An aspartate on a helix of the target sits at the middle of this site, with a phenylalanine and other hydrophobic residues on one side and a loop rich in proline and serine on the other. The target is a barstar (barnase inhibitor) domain-containing protein from Streptomyces, possibly just one domain of it. All structures here are predicted, and the binding outcomes are computed from them, not measured.

Target sequence: MQISSGVTWMSVGEVEQVRAQAAQEGVPILTLLTGGIDDRDRIFEGFREGLPMDPPNYSSRSWEALSDSLFGGLLKIEASRVVIVWEDALKHESLDIGNPSEGLSILEEVADQLENRHITGEFAPKVVSVIVISDECGNDQGNDEK

The starting design, a 75-residue minibinder: QNGPATREIIELLEELFKDMPNRDELVQQGMNRVKELHLDQKVAEPGITLDQFIAKNLPVLKVKMVKFAVKAISQ

Computed backbone of the complex, before any changes:
């Protein structure tokens, strides 16, 4: 499986190939759902419901605590590789190039930290591949420019 | 009063930041991160003390403090 650590943007069709390959190789896939809404409460709810949190992130409003809980939850997964699919991230209108959301920044940061042996120490480092589906990238939005 | 697990995390942070001019402030920032995580655990386990939380999670918290320190030093 040839998906790098960190964040990659894909169409729905491309993601289906990744899902098939991950299933074939026994790579865990986690699904992140935020309903296409990028506000703080929705991001926290999506991470809490779809991703492993250790400790559980029930009431914290700190982005740093969310990042730490995600790091701990992913670290405890017994696979050396994990795929996170953010199926309904930000819509095209709310996601500008060069304007990263806090949720996306956390995913990039945690993926980078988990593959760094100097950080993970006695825990094995882990490759975390985050795939963001542009729900309108290849299907609906491509026709508006005509 | 710090319990033994809490003191162990404080000592780790002191070592990680030993060469930093604002060491005491950075150590406090690291402990504030641990305390915030403790508050989240208390929703699931209301009676868990800070030292009990740290002891139960000590290996993972040590890694999280290294993670915190690497980021803080690189900035």
């Amino acid at each position: 499986m040839q998906i790098s650590s960190g964040v990659t943007w894909m169409s729905v069709g491309e993601v289906e190939q990744v899902r098939a390959q991950a299933a074939q190789e026994g790579v865990p896939i986690l699904t992140l759902l935020t309903g296409g809404i990028d506000d703080r409460d929705r991001i926290f709810e999506g991470f809490r419901e779809g991703l492993p949190m250790d400790p559980p992130n029930y009431s914290s409003r700190s982005w740093e605590a969310l990042s730490d809980s995600l790091f701990g939850g992913l670290l405890k997964i017994e696979a050396s590789r994990v795929v996170i699919v953010w199926e309904d991230a930000l819509k095209h209108e709310s996601l500008d190039i060069g304007n990263p959301s806090e949720g996306l920044s956390i995913l990039e940061e945690v993926a980078d930290q988990l593959e760094n042996r100097h950080i993970t120490g006695e825990f094995a480092p882990k490759v975390v591949s985050v795939i963001v589906i542009s729900d309108e990238c290849g299907n609906d939005q491509g026709n508006d420019e005509k | 009063q710090n319990g033994p697990a809490t003191r162990e995390i404080i000592e780790l942070l002191e070592e990680l930041f030993k060469d930093m001019p604002n060491r005491d402030e950075l150590v406090q920032q690291g402990m504030n991160r641990v305390k915030e995580l403790h508050l989240d655990q208390k929703v699931a386990e209301p009676g868990i003390t800070l030292d009990q939380f740290i002891a139960k999670n000590l290996p993972v918290l040590k890694v999280k403090m290294v993670k915190f320190a690497v980021k803080a030093i690189s900035q």

That aspartate is the target's Asp68. The binder's helix 2 runs past it and along the target loop from Pro55 to Ser62, while helix 3 covers the target's Phe71, Ile119 and Phe123. Every mutation below is made in the binder, on the best design so far.

Step 1 changes lysine 64 to glutamate, which is predicted to destabilize the complex severely. The lysine, on helix 3, packs against the target's Asp68 and Phe71 and hydrogen-bonds to the backbone of Asp54 and Asp68. The variant cannot be placed reliably, plausibly because both target aspartates repel the new carboxylate. Lysine stays.

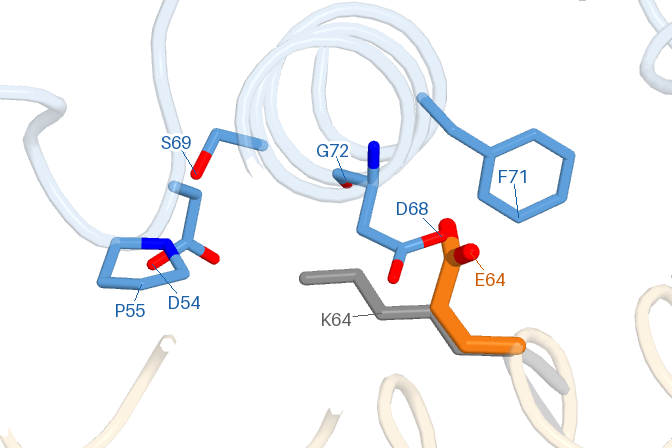
Lysine 64 to glutamate, overlaid on the earlier pose near the target's Asp54, Asp68 and Phe71, with the old side chain gray, the new one orange and target residues blue. In every panel, a dashed line is a polar contact in that particular model; the text counts only contacts that most of the models share.

Step 2 takes valine 66 to histidine, and the modelled interaction gets weaker. This helix 3 valine grazes the target's His118 and Ile119, whereas histidine grazes only Ile119. The binder's Ala44 also loses the target's Tyr58. A polar ring may fit this edge poorly, though the contacts say little, and valine is retained.

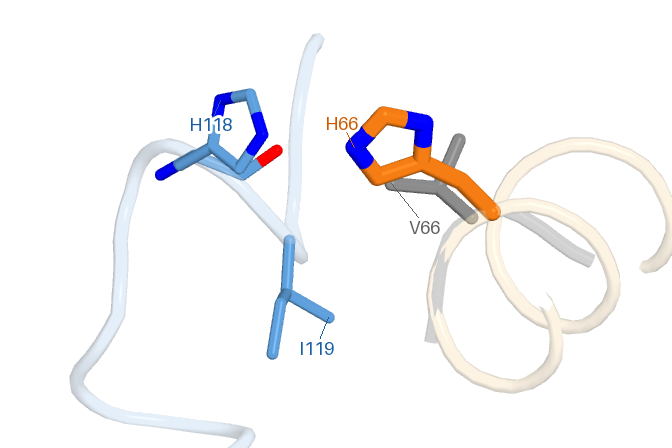
Valine 66 to histidine beside the target's His118 and Ile119.

In step 3, arginine 33 to glutamate leaves predicted binding about the same. The arginine, on helix 2, packs on the target's Glu64 and forms a salt bridge with Asp68, while glutamate makes no lasting contact. That bridge apparently contributes little, but the mutation is not adopted.

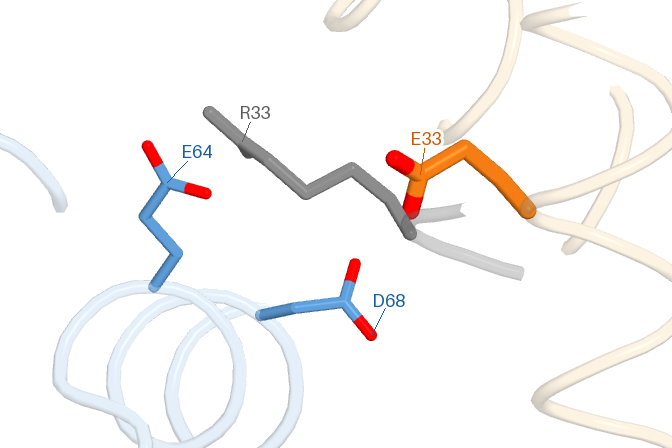
Arginine 33 to glutamate near the target's Glu64 and Asp68.

With glutamine 41 to tyrosine in step 4, the binder is predicted to bind more tightly. Aromatic rings often pack well against proline, yet this helix 2 tyrosine only brushes the target's Pro55, which the glutamine packs on. The binder's Glu36 and Leu37 lose contacts too, so the interface offers no clear explanation. Tyr41 is carried forward.

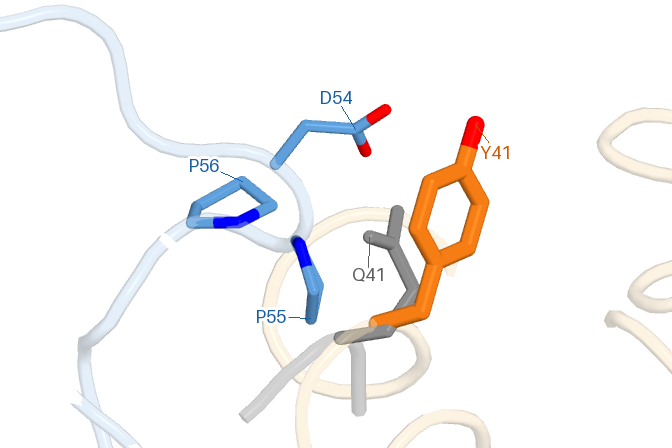
Glutamine 41 to tyrosine by the target's Asp54, Pro55 and Pro56.

Step 5 combines lysine 64 to tyrosine with valine 66 to leucine, and the pair is expected to hurt badly. Tyrosine keeps the lysine's backbone hydrogen bonds but gives up a salt bridge to the target's Asp68 and packing on Phe71, reaching Pro55 and Gly72 instead. Leucine packs on the target's Ile119 as valine does. The ring may be too bulky here, but neither mutation can be blamed individually. Both are dropped.

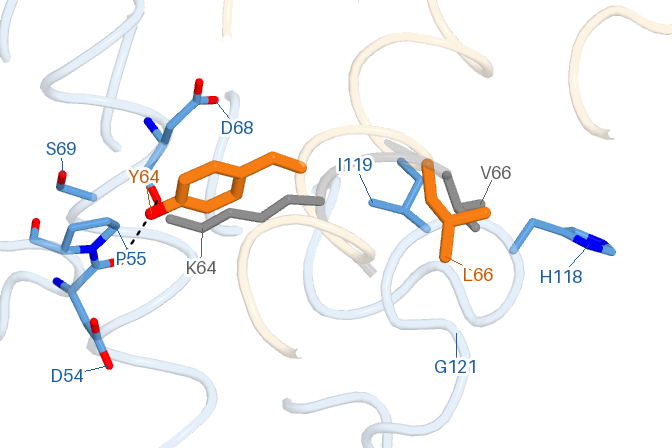
Lysine 64 to tyrosine and valine 66 to leucine, with the target's Asp54, Pro55, Asp68 and Ile119.

Step 6 trims valine 66 to alanine, and the modelled interaction becomes much weaker. Both side chains pack on the target's Ile119, so the contacts don't account for the drop. Valine's extra bulk may fill the space better or support the binder's own fold, and it remains.

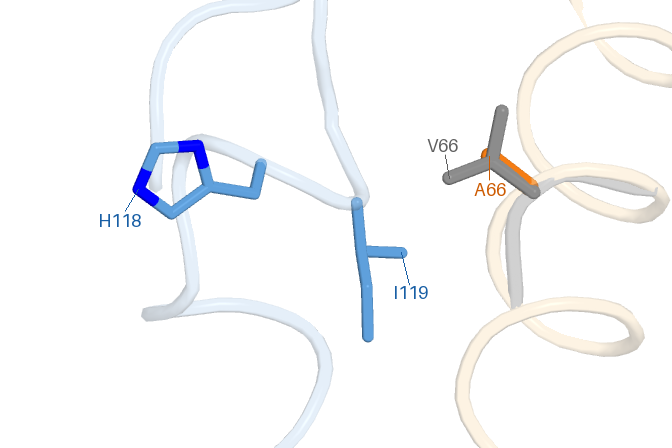
Valine 66 to alanine next to the target's His118 and Ile119.

Step 7 pairs arginine 33 to histidine with valine 43 to glutamate, which is predicted to stabilize the complex. Histidine still packs on the target's Asp68, with a hydrogen bond replacing the salt bridge. Further along helix 2, glutamate preserves valine's packing on the target's Tyr58 and adds hydrogen bonds to the side chain and backbone of Ser59. A carboxylate is a natural partner for those donors, though the gain belongs to the pair. Both mutations join the best design so far.

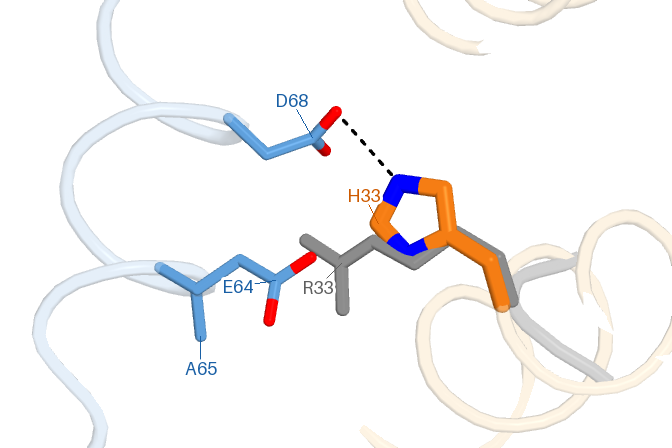
Arginine 33 to histidine facing the target's Glu64, Ala65 and Asp68.

After glutamate 43 to methionine and alanine 44 to methionine in step 8, the binder is predicted to bind more weakly. Met43 holds neither of glutamate's target partners, Tyr58 and Ser59. Met44 packs on the target's Pro56, which alanine only skims. That new packing may not make up for the lost grip on the loop, and the pair is discarded.

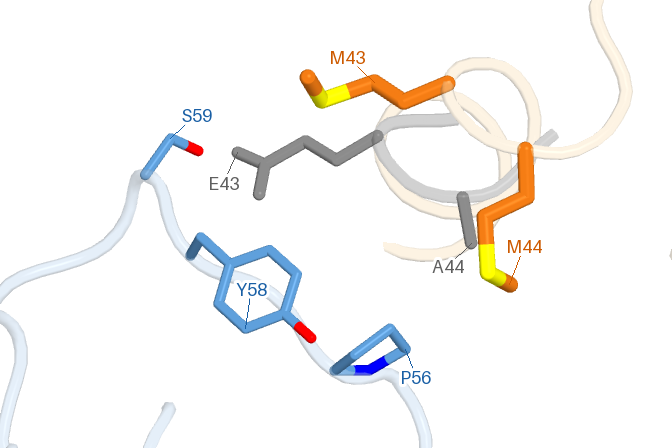
Glutamate 43 to methionine and alanine 44 to methionine along the target's Pro56, Tyr58 and Ser59.

Step 9, arginine 7 to glutamine, makes no real difference to the modelled interaction. The position is on helix 1, and neither side chain has a persistent contact with the target. Arginine is left in place.

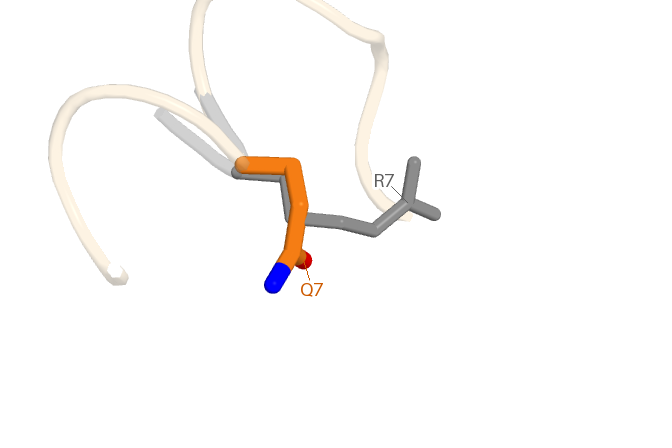
Arginine 7 to glutamine, with no target residue near enough to draw.

Step 10 brings glutamate 43 to lysine and lysine 67 to phenylalanine, together predicted to destabilize the complex greatly. No dependable bound arrangement emerges. The original Lys67, on helix 3, bridges to the target's Asp68 and packs on Phe71 and Gln113, and a phenyl ring cannot replace that charge. Lysine at 43, in turn, cannot accept hydrogen bonds from the target's Ser59. Either loss could matter, and neither mutation is kept.

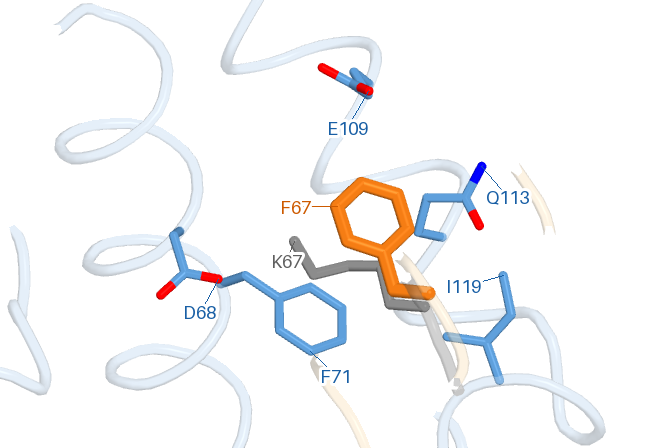
Lysine 67 to phenylalanine among the target's Asp68, Phe71, Glu109, Gln113 and Ile119.

In step 11, lysine 64 to isoleucine is expected to help. Isoleucine packs on the target's Asp68 and Phe71 while giving up the lysine's salt bridge and hydrogen bonds, and the binder's helix 2 picks up packing on the target's Asn57, Glu64 and Ala65. So a positive charge is not required here. Taken with the glutamate and tyrosine variants, this suggests a spot suited to moderate aliphatic bulk against the target's Phe71. Ile64 is carried forward.

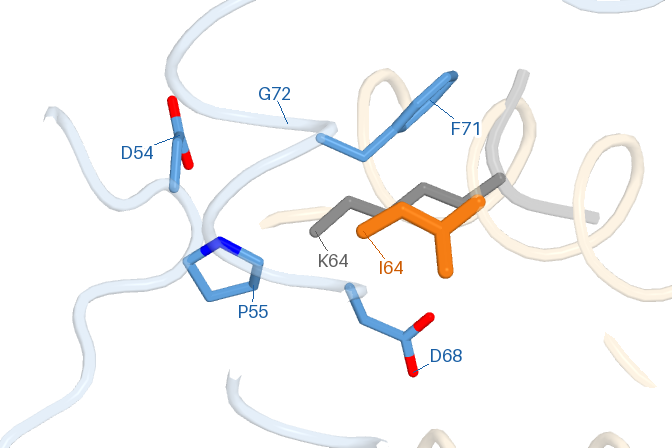
Lysine 64 to isoleucine near the target's Asp54, Pro55, Asp68, Phe71 and Gly72.

Step 12 turns phenylalanine 53 to glutamate, and the modelled interaction weakens sharply. The helix 3 phenylalanine rests on the target's Pro55, whereas glutamate finds no stable partner. The binder's Asn57 also comes off that proline, and its Tyr41 leaves the target's Tyr58. The ring probably anchors this hydrophobic cluster, so it stays.

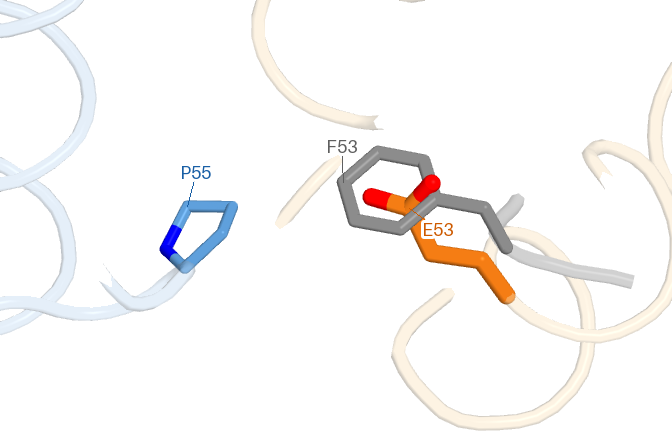
Phenylalanine 53 to glutamate beside the target's Pro55.

Step 13 is valine 63 to histidine, with predicted binding essentially unchanged. From helix 3, valine packs into the target's Phe71, Leu75, Ile119, Thr120 and Phe123. Histidine retains Phe71, Leu75 and Phe123 and hydrogen-bonds to Glu122 and the Ile119 backbone. The new bonds may just offset the cost of burying a polar ring. Valine is kept.

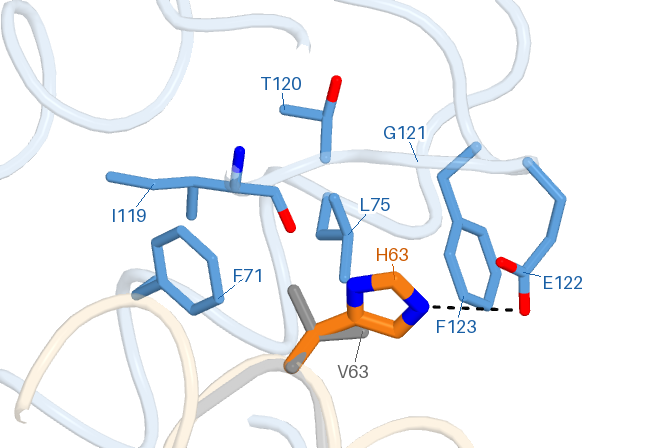
Valine 63 to histidine among the target's Phe71, Leu75, Ile119, Glu122 and Phe123.

In step 14, aspartate 40 to valine is predicted to destabilize the complex. This helix 2 aspartate hydrogen-bonds to the target backbone at Tyr58, Ser59 and Ser60. Valine packs on the target's Asn57, Ser59 and Arg61 but offers the loop's backbone amides no acceptor, which likely explains the loss. Aspartate remains.

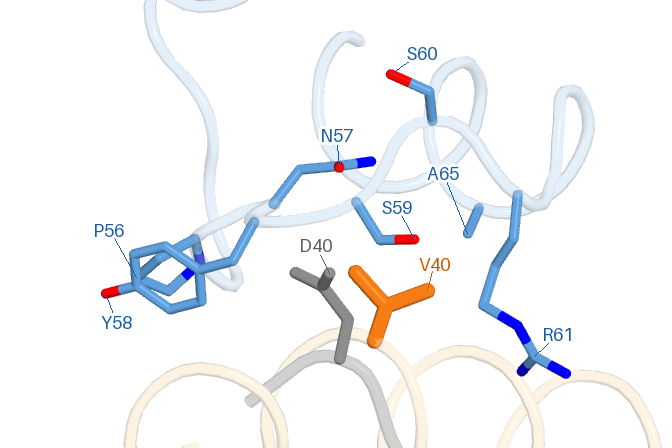
Aspartate 40 to valine against the target loop from Pro56 to Arg61.

Step 15 enlarges alanine 44 to valine, which is expected neither to help nor to hurt. Both pack on the target's Tyr58, while nearby the binder's Asp40 gains hydrogen bonds and loses another. There seems to be room for a little more bulk, but no reward for it, and alanine stays.

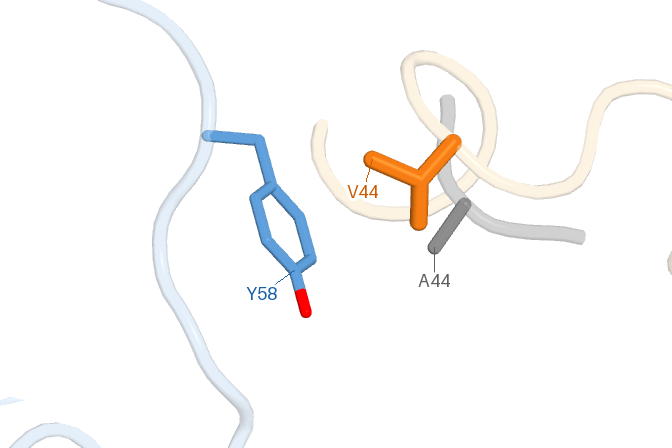
Alanine 44 to valine at the target's Tyr58.

Step 16 reverts histidine 33 to arginine and glutamate 43 to valine, and the modelled interaction holds about level. Arginine restores the salt bridge to the target's Asp68. Valine keeps the packing on the target's Tyr58 but loses the hydrogen bond to Ser59, which the binder's Asp40 now makes. The advantage from step 7 thus seems to depend on context, since Ile64 has arrived in between. His33 and Glu43 remain.

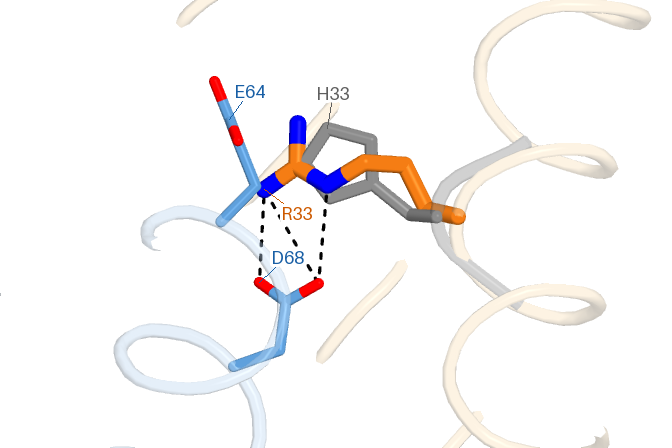
Histidine 33 to arginine near the target's Glu64 and Asp68.

Step 17 lengthens aspartate 40 to glutamate, with little change in predicted binding. Glutamate still hydrogen-bonds to the target backbone at Tyr58 and Ser59, loses Ser60, and gains the Ser59 side chain and a salt bridge to Arg61. Set beside the valine result, this suggests that the carboxylate matters more than its reach. Aspartate is retained.

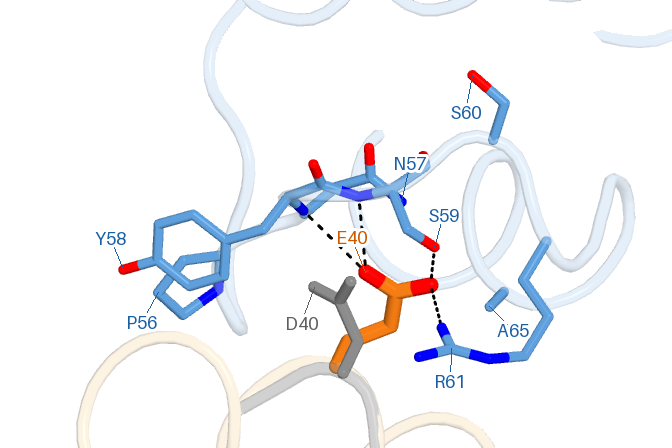
Aspartate 40 to glutamate by the target's Asn57, Tyr58, Ser59, Ser60 and Arg61.

The best design overall comes from step 11 and carries arginine 33 to histidine, glutamine 41 to tyrosine, valine 43 to glutamate and lysine 64 to isoleucine. It is predicted to bind far more tightly than the start, with a confidently modelled interface.

Final sequence: QNGPATREIIELLEELFKDMPNRDELVQQGMNHVKELHLDYKEAEPGITLDQFIAKNLPVLKVIMVKFAVKAISQ

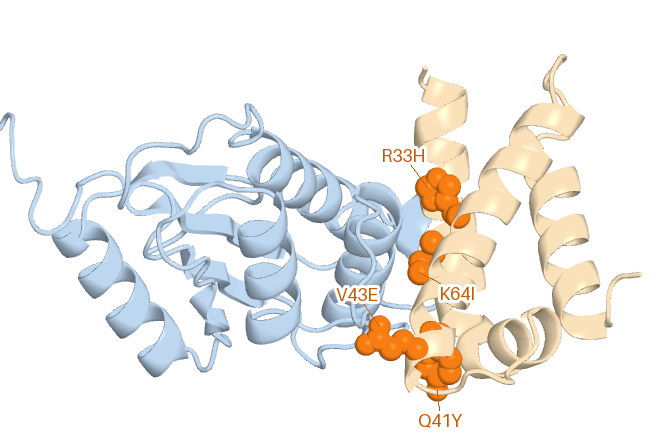
The whole final complex, with the target pale blue, the binder pale orange and side chains that differ from the start as orange spheres.

For this target, the predictions favor a carboxylate at binder position 40 to hold the backbone of the target's Tyr58 to Ser60 loop. They also favor aromatics at binder positions 53 and 41, over the target's Pro55 and Pro56. On helix 3, the preferred residues are isoleucine at 64 against the target's Phe71 and valine at 66 beside Ile119, with valine or histidine at 63 in the hydrophobic patch. The binder's Lys67, paired with the target's Asp68, looks worth keeping, although it is never changed alone. Binder position 33 is permissive, 43 takes glutamate or valine against the target's Tyr58, and 44 takes alanine or valine.

The single changes to avoid in the binder are glutamate at 53 or 64, valine at 40, and alanine or histidine at 66. The predictions also disfavor Tyr64 with Leu66, Met43 with Met44, and Lys43 with Phe67, each tested only as a pair.